# Side-chain edits in a nanobody against a Brenneria type III secretion protein

The target was a type III secretion protein from Brenneria, and its binding site combined a helical surface with a neighbouring strand.

Target sequence: MNEESAIFMTQEAFLAAMNDVPTGCWQPQAGVSLLFQRQAQGPVLQLLLASGRRYPGMLHQLLQRRFLEAETLADCCLSINGQRDVVLCCPLPATDEEKQLALTRLWRLSGLSPL

Starting nanobody sequence: EVQLVESGGGLVQPGGSLRLSCAASGRLDNVILMAWYRQAPGKGRELVAGIFYDGSTFYADSVKGRFTISRDNAKNTLYLQMNSLRPEDTAVYYCVAYIYRLIGDTIIIRPEDNYWGQGTLVTVSS

Structure prediction before any mutation:
């Protein structure tokens, strides 16, 4: 049976659902999607920046933040998928407090205005 | 694989200058970023400066205006020019190369995909 990600409309619902369902998605703004899911290495939190949101120098800025803030962002992986979206990924922690911190850190890495 | 050999560390007085070098060899065509990190006694490693494959650079706030990272592509050598040195710059300095991986048509930059030199000690003392 294929599981589809549930879609949540608020940050509050997205975070709460991490305790209840195995996958979930929240799109806080156009071209920005957050996803939690299980991958081969364990549960992850992802932030996807659609290709339409890319701008010159964006990748350099993301990498600069990742490497300059290594103590807090060291677990984050950056990728560019086949659709040329930028995907930021980190392990999903076990506690609700750490989950909220992980979301905040991933959002900070993206360079988007604070939620 | 990438091999990195640092040199140029030593003892220098406050206000002085020192130039570190890092000779790179091996497979270099997938290196996206080279950087200098440092580790002071009792502290974790911190990034000092980085240079992307296209030559653009960035610096930690603590060294902006005093340190300059550069690369000589013909010699595959990374440099760190350190001016106006302070006692708090005392550390072991490491050269690091970060690579990307291509899996299908996806480019991936993982935190563990890196190569480190063995480090060179810089001591800033009267």
């Amino acid at each position: 049976m294929n599981e589809e990600s549930a879609i949540f409309m608020t940050q509050e619902a997205f975070l709460a659902a991490m305790n209840d369902v195995p996958t979930g998605c929240w799109q806080p703004q156009a071209g920005v999607s957050l996803l939690f899911q299980r991958q081969a290495q364990g549960p992850v939190l992802q932030l996807l920046l659609a290709s339409g949101r890319r701008y010159p120098g964006m990748l350099h800025q993301l990498l600069q933040r990742r490497f300059l803030e290594a103590e807090t962002l060291a677990d984050c992986c950056l990728s560019i998928n086949g659709q040329r979206d930028v995907v930021l990924c980190c392990p999903l922690p076990a506690t609700d407090e750490e989950k909220q911190l992980a979301l905040t850190r991933l959002w900070r890495l993206s360079g988007l205005s604070p939620l | 694989e990438v091999q990195l050999v640092e040199s140029g560390g030593g003892l220098v007085q406050p206000g002085g200058s020192l130039r570190l070098s890092c000779a790179a060899s091996g497979r270099l065509d997938n290196v996206i970023l080279m950087a200098w990190y440092r580790q002071a006694p009792g502290k974790g490693r911190e990034l000092v400066a980085g240079i992307f494959y296209d030559g653009s650079t960035f610096y930690a706030d603590s060294v902006k205006g005093r340190f300059t990272i550069s690369r000589d592509n013909a010699k595959n050598t990374l440099y760190l020019q350190m001016n106006s040195l302070r006692p708090e710059d005392t550390a072991v300095y490491y050269c690091v190369a970060y690579i990307y991986r291509l899996i299908g048509d996806t480019i991936i930059i993982r935190p563990e995909d890196n190569y480190w030199g063995q480090g060179t000690l810089v001591t800033v003392s009267s």

Residues were numbered sequentially along each chain, without an antibody scheme. The target's helical surface ran from His60 to Glu71, and its strand from Cys77 to Asn81. The nanobody's CDR1, CDR2 and framework met the helical surface, while CDR3 reached both parts and paired with the strand through backbone hydrogen bonds.

Each step edited the best design so far, called the incumbent. All structures and outcomes were computed predictions, and none was tested by experiment.

## Step 1: Phe58 to Tyr

In CDR2, Phe58 lay against the target's Gln64 and Leu68. Changing it to Tyr was predicted to be deleterious, so the starting design remained the incumbent. The variant could not be placed reliably on the target, perhaps because the added hydroxyl lacked room or a hydrogen-bonding partner.

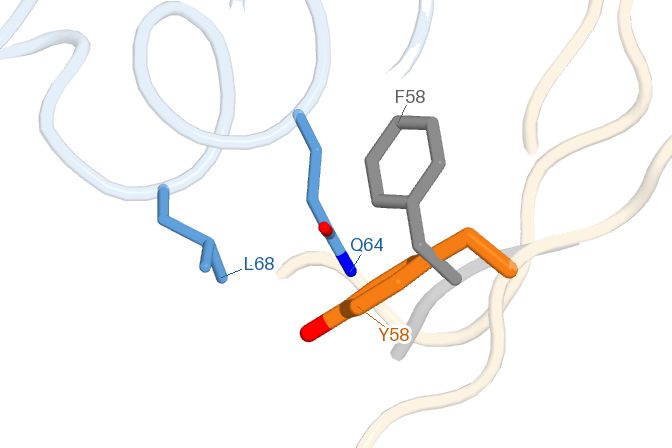
Phe58 to Tyr beside the target's Gln64 and Leu68, with the old side chain gray, the new one orange and target residues blue. Each close-up shows one of several predicted models, with close polar atoms joined by dashes; the text goes by what most predictions agree on, which may be fewer bonds.

## Step 2: Ile32 to Met

Ile32 in CDR1, which only grazed the target's Leu63, became Met. The predicted effect was neutral, and the edit was not kept. Met32 rested more fully against Leu63, and the binder's Arg110 gained contact with the target's Cys77, but this extra packing apparently added little.

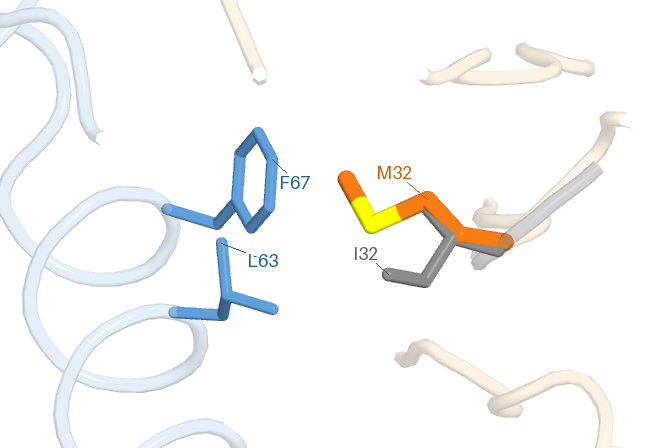
Ile32 to Met near the target's Leu63 and Phe67.

## Step 3: Phe52 to Lys and Ile108 to Tyr

Lys replaced Phe52, which covered the target's His60, Leu63 and Gln64 from CDR2, and Tyr replaced Ile108, which met the target's Ser79 from CDR3. The pair was predicted to be deleterious and was dropped. No dependable binding arrangement emerged. A charge beside Leu63 or a bulky ring beside the strand could each have been responsible.

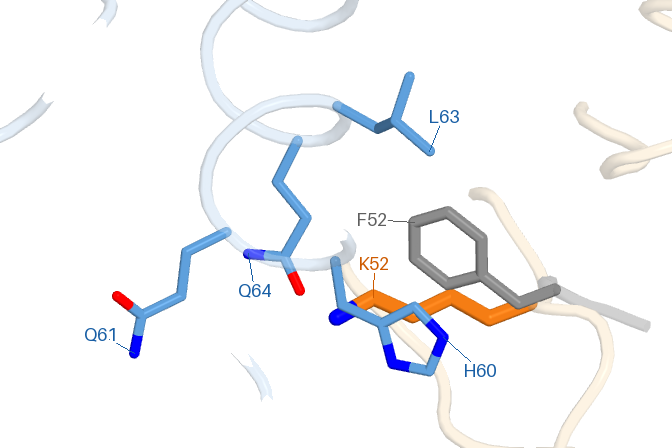
Phe52 to Lys, overlaid on the incumbent's pose, with the target's His60, Gln61, Leu63 and Gln64.

## Step 4: Ile107 to Asp

Ile107 in CDR3 shared a backbone hydrogen bond with the target's Ile80. Asp at this position was predicted to be deleterious and was rejected. The complex became uncertain. Although the bond used no side-chain atoms, Ile favors an extended backbone more than Asp does, so the edit may have unsettled the strand pairing.

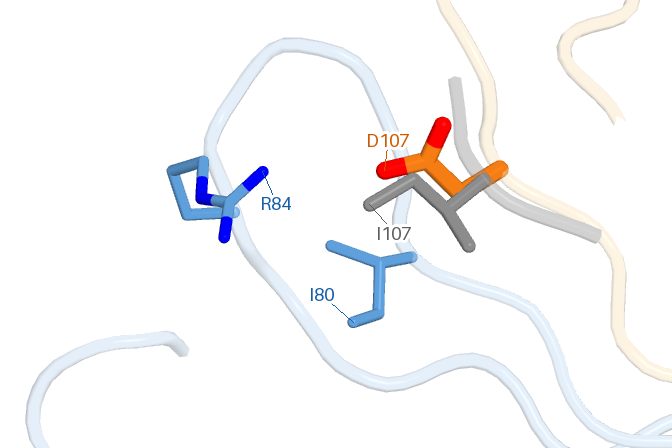
Ile107 to Asp with the target's Ile80 and Arg84.

## Step 5: Phe52 to Asn

This step exchanged only Phe52, the ring over the target's His60, Leu63 and Gln64, for Asn. The edit was predicted to be deleterious, and Phe stayed. The new contacts were unresolved, but a small polar amide probably could not replace the ring's broad nonpolar surface.

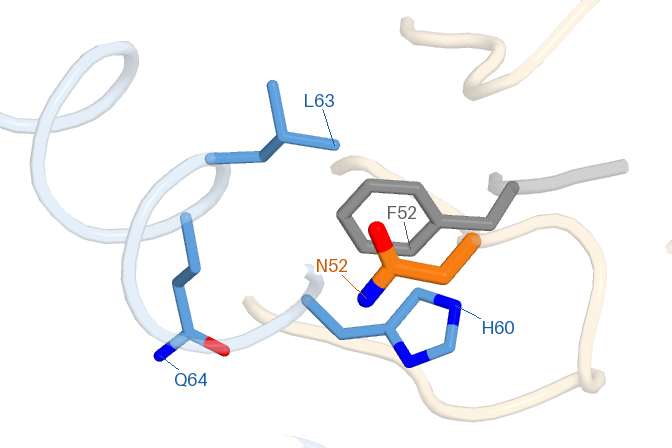
Phe52 to Asn beside the target's His60, Leu63 and Gln64.

## Step 6: Phe58 to Asn

Asn was next placed at position 58, where Phe contacted the target's Gln64 and Leu68. A deleterious effect was predicted, leaving the incumbent unchanged. As with Tyr, no reliable pose resulted, suggesting that the patch around Leu68 suited a nonpolar partner.

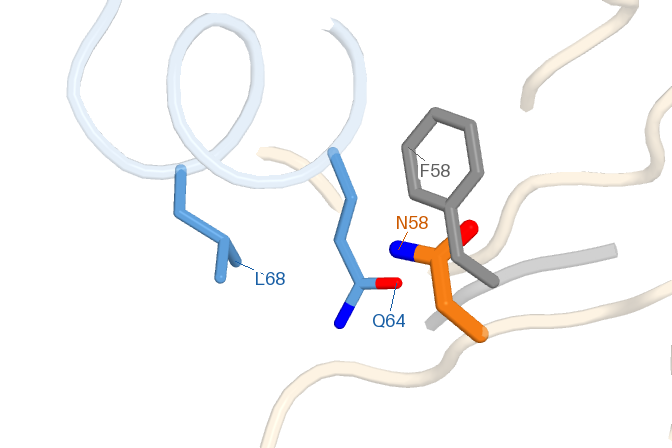
Phe58 to Asn with the target's Gln64 and Leu68.

## Step 7: Asp54 to Asn and Ile107 to Tyr

Asp54 in CDR2, which brushed the target's His60, became Asn, while Ile107, backbone-bonded to the target's Ile80, became Tyr. Together the edits were predicted to be deleterious, and neither was retained. The binding geometry was uncertain. Losing Ile107 was a plausible cause, given step 4, but the lost charge at position 54 may also have mattered.

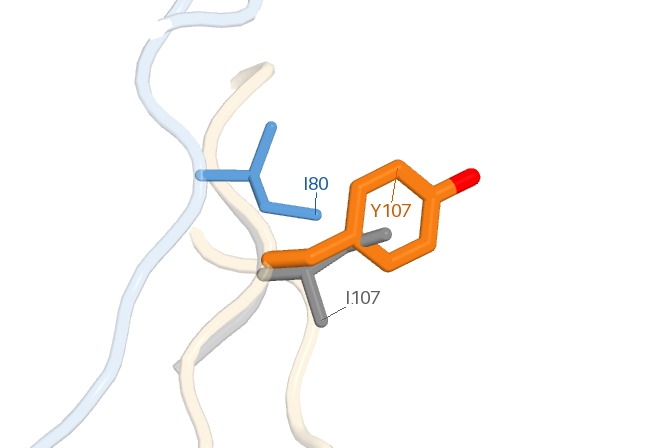
Ile107 to Tyr next to the target's Ile80.

## Step 8: Phe52 to Tyr and Pro111 to His

Tyr replaced Phe52 over the target's His60, Leu63 and Gln64, and His replaced CDR3's Pro111, which nestled against target residues Ala74 to Cys77. This combination was predicted to be deleterious and was set aside. It gave no trustworthy pose. His may have fitted the target's loop poorly or loosened CDR3, though its effect could not be separated from that of Tyr52.

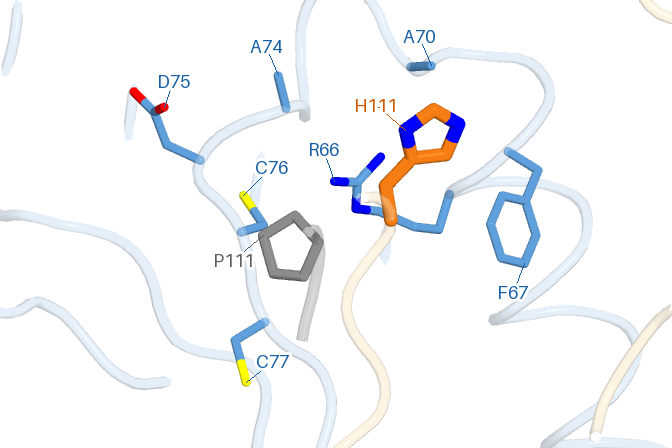
Pro111 to His among the target's Arg66, Phe67, Ala70 and Ala74 to Cys77.

## Step 9: Leu33 to Ser

Leu33 in CDR1 leaned on the target's Phe67. Its replacement by Ser was predicted to be deleterious, so Leu remained. The variant's placement was doubtful, possibly because a short polar side chain left the aromatic ring poorly covered.

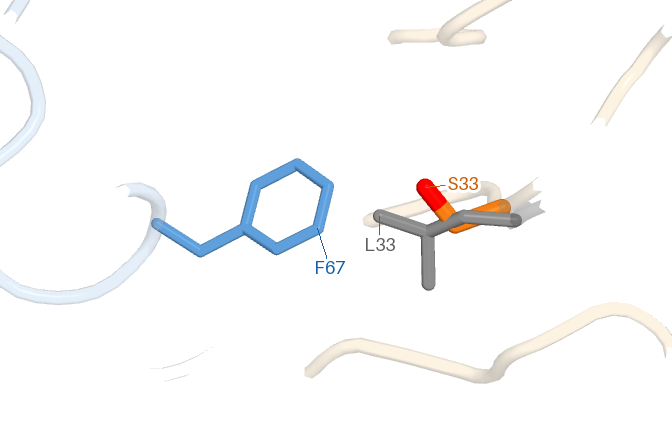
Leu33 to Ser beside the target's Phe67.

## Step 10: Ile32 to Phe and Phe58 to Asn

Ile32, at the edge of the target's Leu63, became Phe, and Phe58, against the target's Gln64 and Leu68, became Asn. The double edit was predicted to be deleterious and was discarded. No contacts could be assigned with confidence. Asn58 alone had behaved similarly, so the result said little about Phe32.

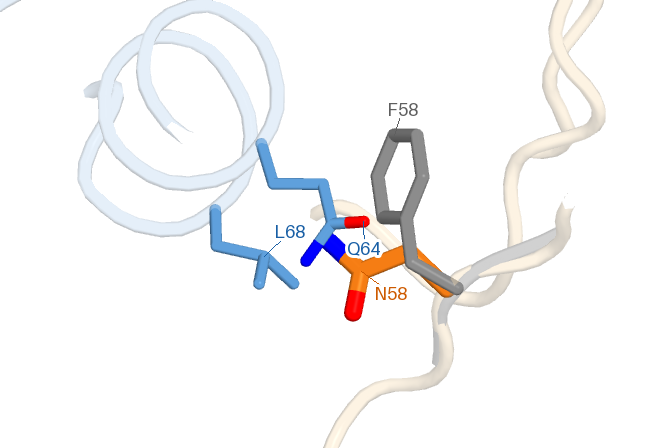
Phe58 to Asn, overlaid on the incumbent's pose, with the target's Gln64 and Leu68.

## Step 11: Ser56 to Ile

Ser56 in CDR2 formed a hydrogen bond with the target's His60. Substituting Ile was predicted to be beneficial, and this variant became the incumbent. Ile56 lay against His60 in place of the bond. Covering the histidine ring may have been worth more than a polar interaction for which water could compete.

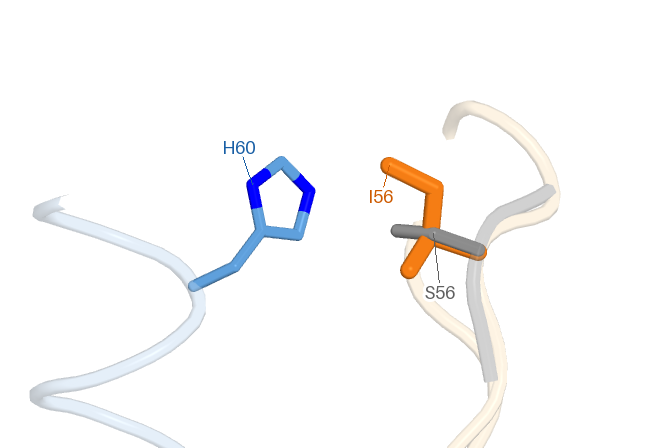
Ser56 to Ile beside the target's His60.

## Step 12: Tyr98 to Ala and Asn114 to Glu

In CDR3, Ala replaced Tyr98, which contacted the target's Phe67, and Glu replaced Asn114, which had no steady target partner. The pair was predicted to be strongly beneficial, and both edits joined Ile56 in the incumbent.

Glu114 formed a salt bridge with the target's Arg66, and both new residues touched Phe67. The binder's framework Tyr37 gained a hydrogen bond to the Phe67 backbone and packed against the target's Phe67 and Ala70, while the binder's Phe52 lost contact with Gln64. Removing the large ring may have let Tyr37 approach as Glu supplied a complementary charge, but this step did not separate their contributions.

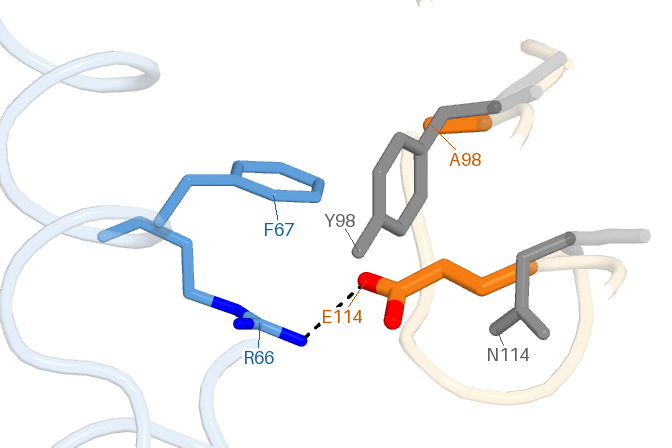
Tyr98 to Ala and Asn114 to Glu with the target's Arg66 and Phe67.

## Step 13: Ile108 to Val

Ile108, now only skimming the target's Cys77, Leu78 and Ser79, was shortened to Val. The edit was predicted to be neutral and was not adopted. Val made the same faint contacts, suggesting that the missing methyl group had contributed little.

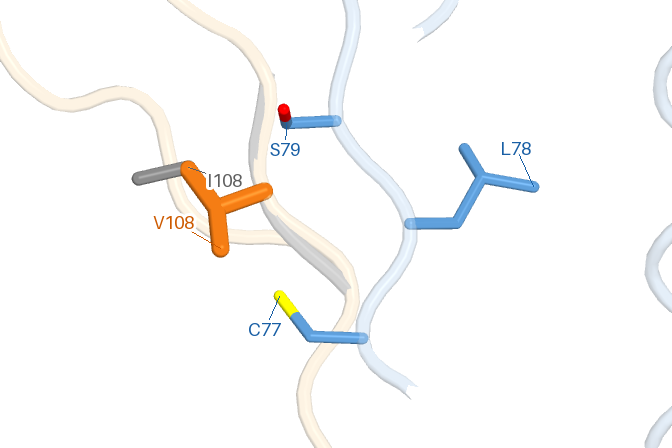
Ile108 to Val along the target's Cys77, Leu78 and Ser79.

## Step 14: Phe58 to Trp

In the incumbent, Phe58 touched the target's Gln64, Phe67 and Leu68. Enlarging it to Trp was predicted to be deleterious, and Phe was kept. Trp retained only the Gln64 contact, although the binder's Pro111 gained one with the target's Ala74. The larger ring probably could not settle against the two hydrophobic residues.

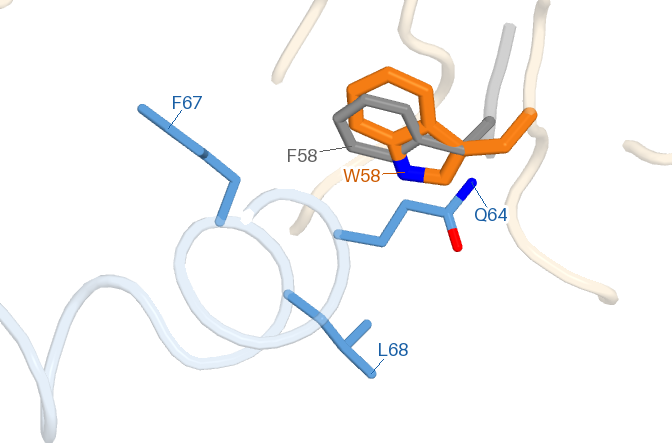
Phe58 to Trp with the target's Gln64, Phe67 and Leu68.

## Step 15: Ile108 to Ala

Ile108, still in light contact with target residues Cys77 to Ser79, was trimmed to Ala. The predicted effect was beneficial, and the edit was carried forward. Ala merely brushed Leu78 and Ser79, so the contacts did not explain the gain.

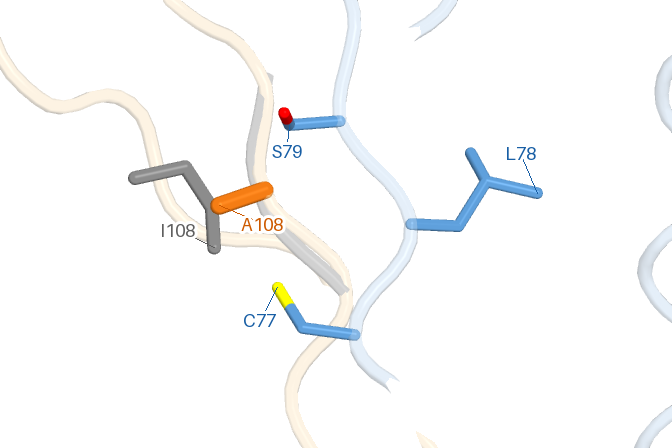
Ile108 to Ala along the target's Cys77, Leu78 and Ser79.

## Step 16: Glu114 to Arg

Glu114, which paired with the target's Arg66 and touched Phe67, became Arg. This charge reversal was predicted to be strongly deleterious and was rejected. Arg114 still met Phe67 but put a positive charge near Arg66. The binder's Tyr37 lost its packing against Phe67 and Ala70, its Phe58 lost Phe67, and its Pro111 gained Arg66. Repulsion probably disturbed the surrounding interface, supporting a role for the salt bridge.

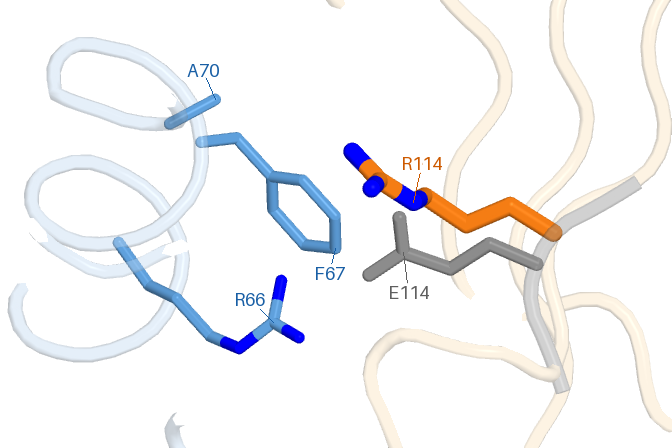
Glu114 to Arg near the target's Arg66, Phe67 and Ala70.

## The final design and the target's preferences

The best design came from step 15 and carried Ser56 to Ile, Tyr98 to Ala, Ile108 to Ala and Asn114 to Glu. Together these edits were predicted to be strongly beneficial relative to the start, and the interface was modelled with confidence.

Final nanobody sequence: EVQLVESGGGLVQPGGSLRLSCAASGRLDNVILMAWYRQAPGKGRELVAGIFYDGITFYADSVKGRFTISRDNAKNTLYLQMNSLRPEDTAVYYCVAAIYRLIGDTIAIRPEDEYWGQGTLVTVSS

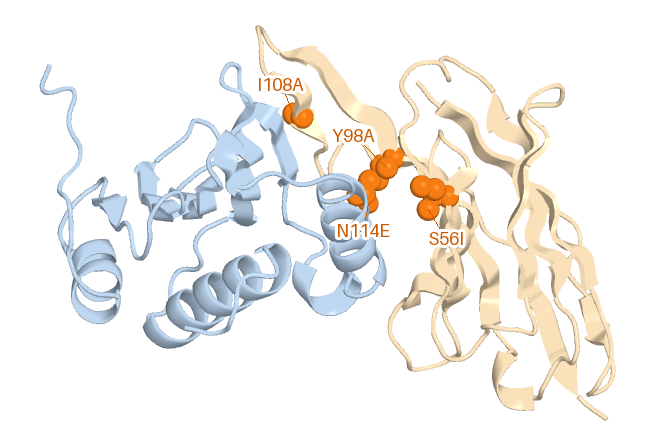
The final complex, with the target pale blue, the binder pale orange and side chains that differ from the start as orange spheres.

The predictions favored a binder that surrounded the target's Phe67 with Leu33, Tyr37, Leu47 and Phe58, and combined a small residue at position 98 with an acidic one at 114, facing the target's Arg66. Near the target's His60, they favored nonpolar Phe52 and Ile56. Along the target's strand and adjoining loop, the binder's Ile107 and Ile109 supplied backbone pairing and Pro111 supplied packing, while Ala was preferred to Ile or Val at position 108.

The predictions disfavored a positive charge at binder position 114, Asp at 107, and small polar residues at 33, 52 or 58. Position 58 appeared to need a precise fit, since even Tyr and Trp fared worse than Phe.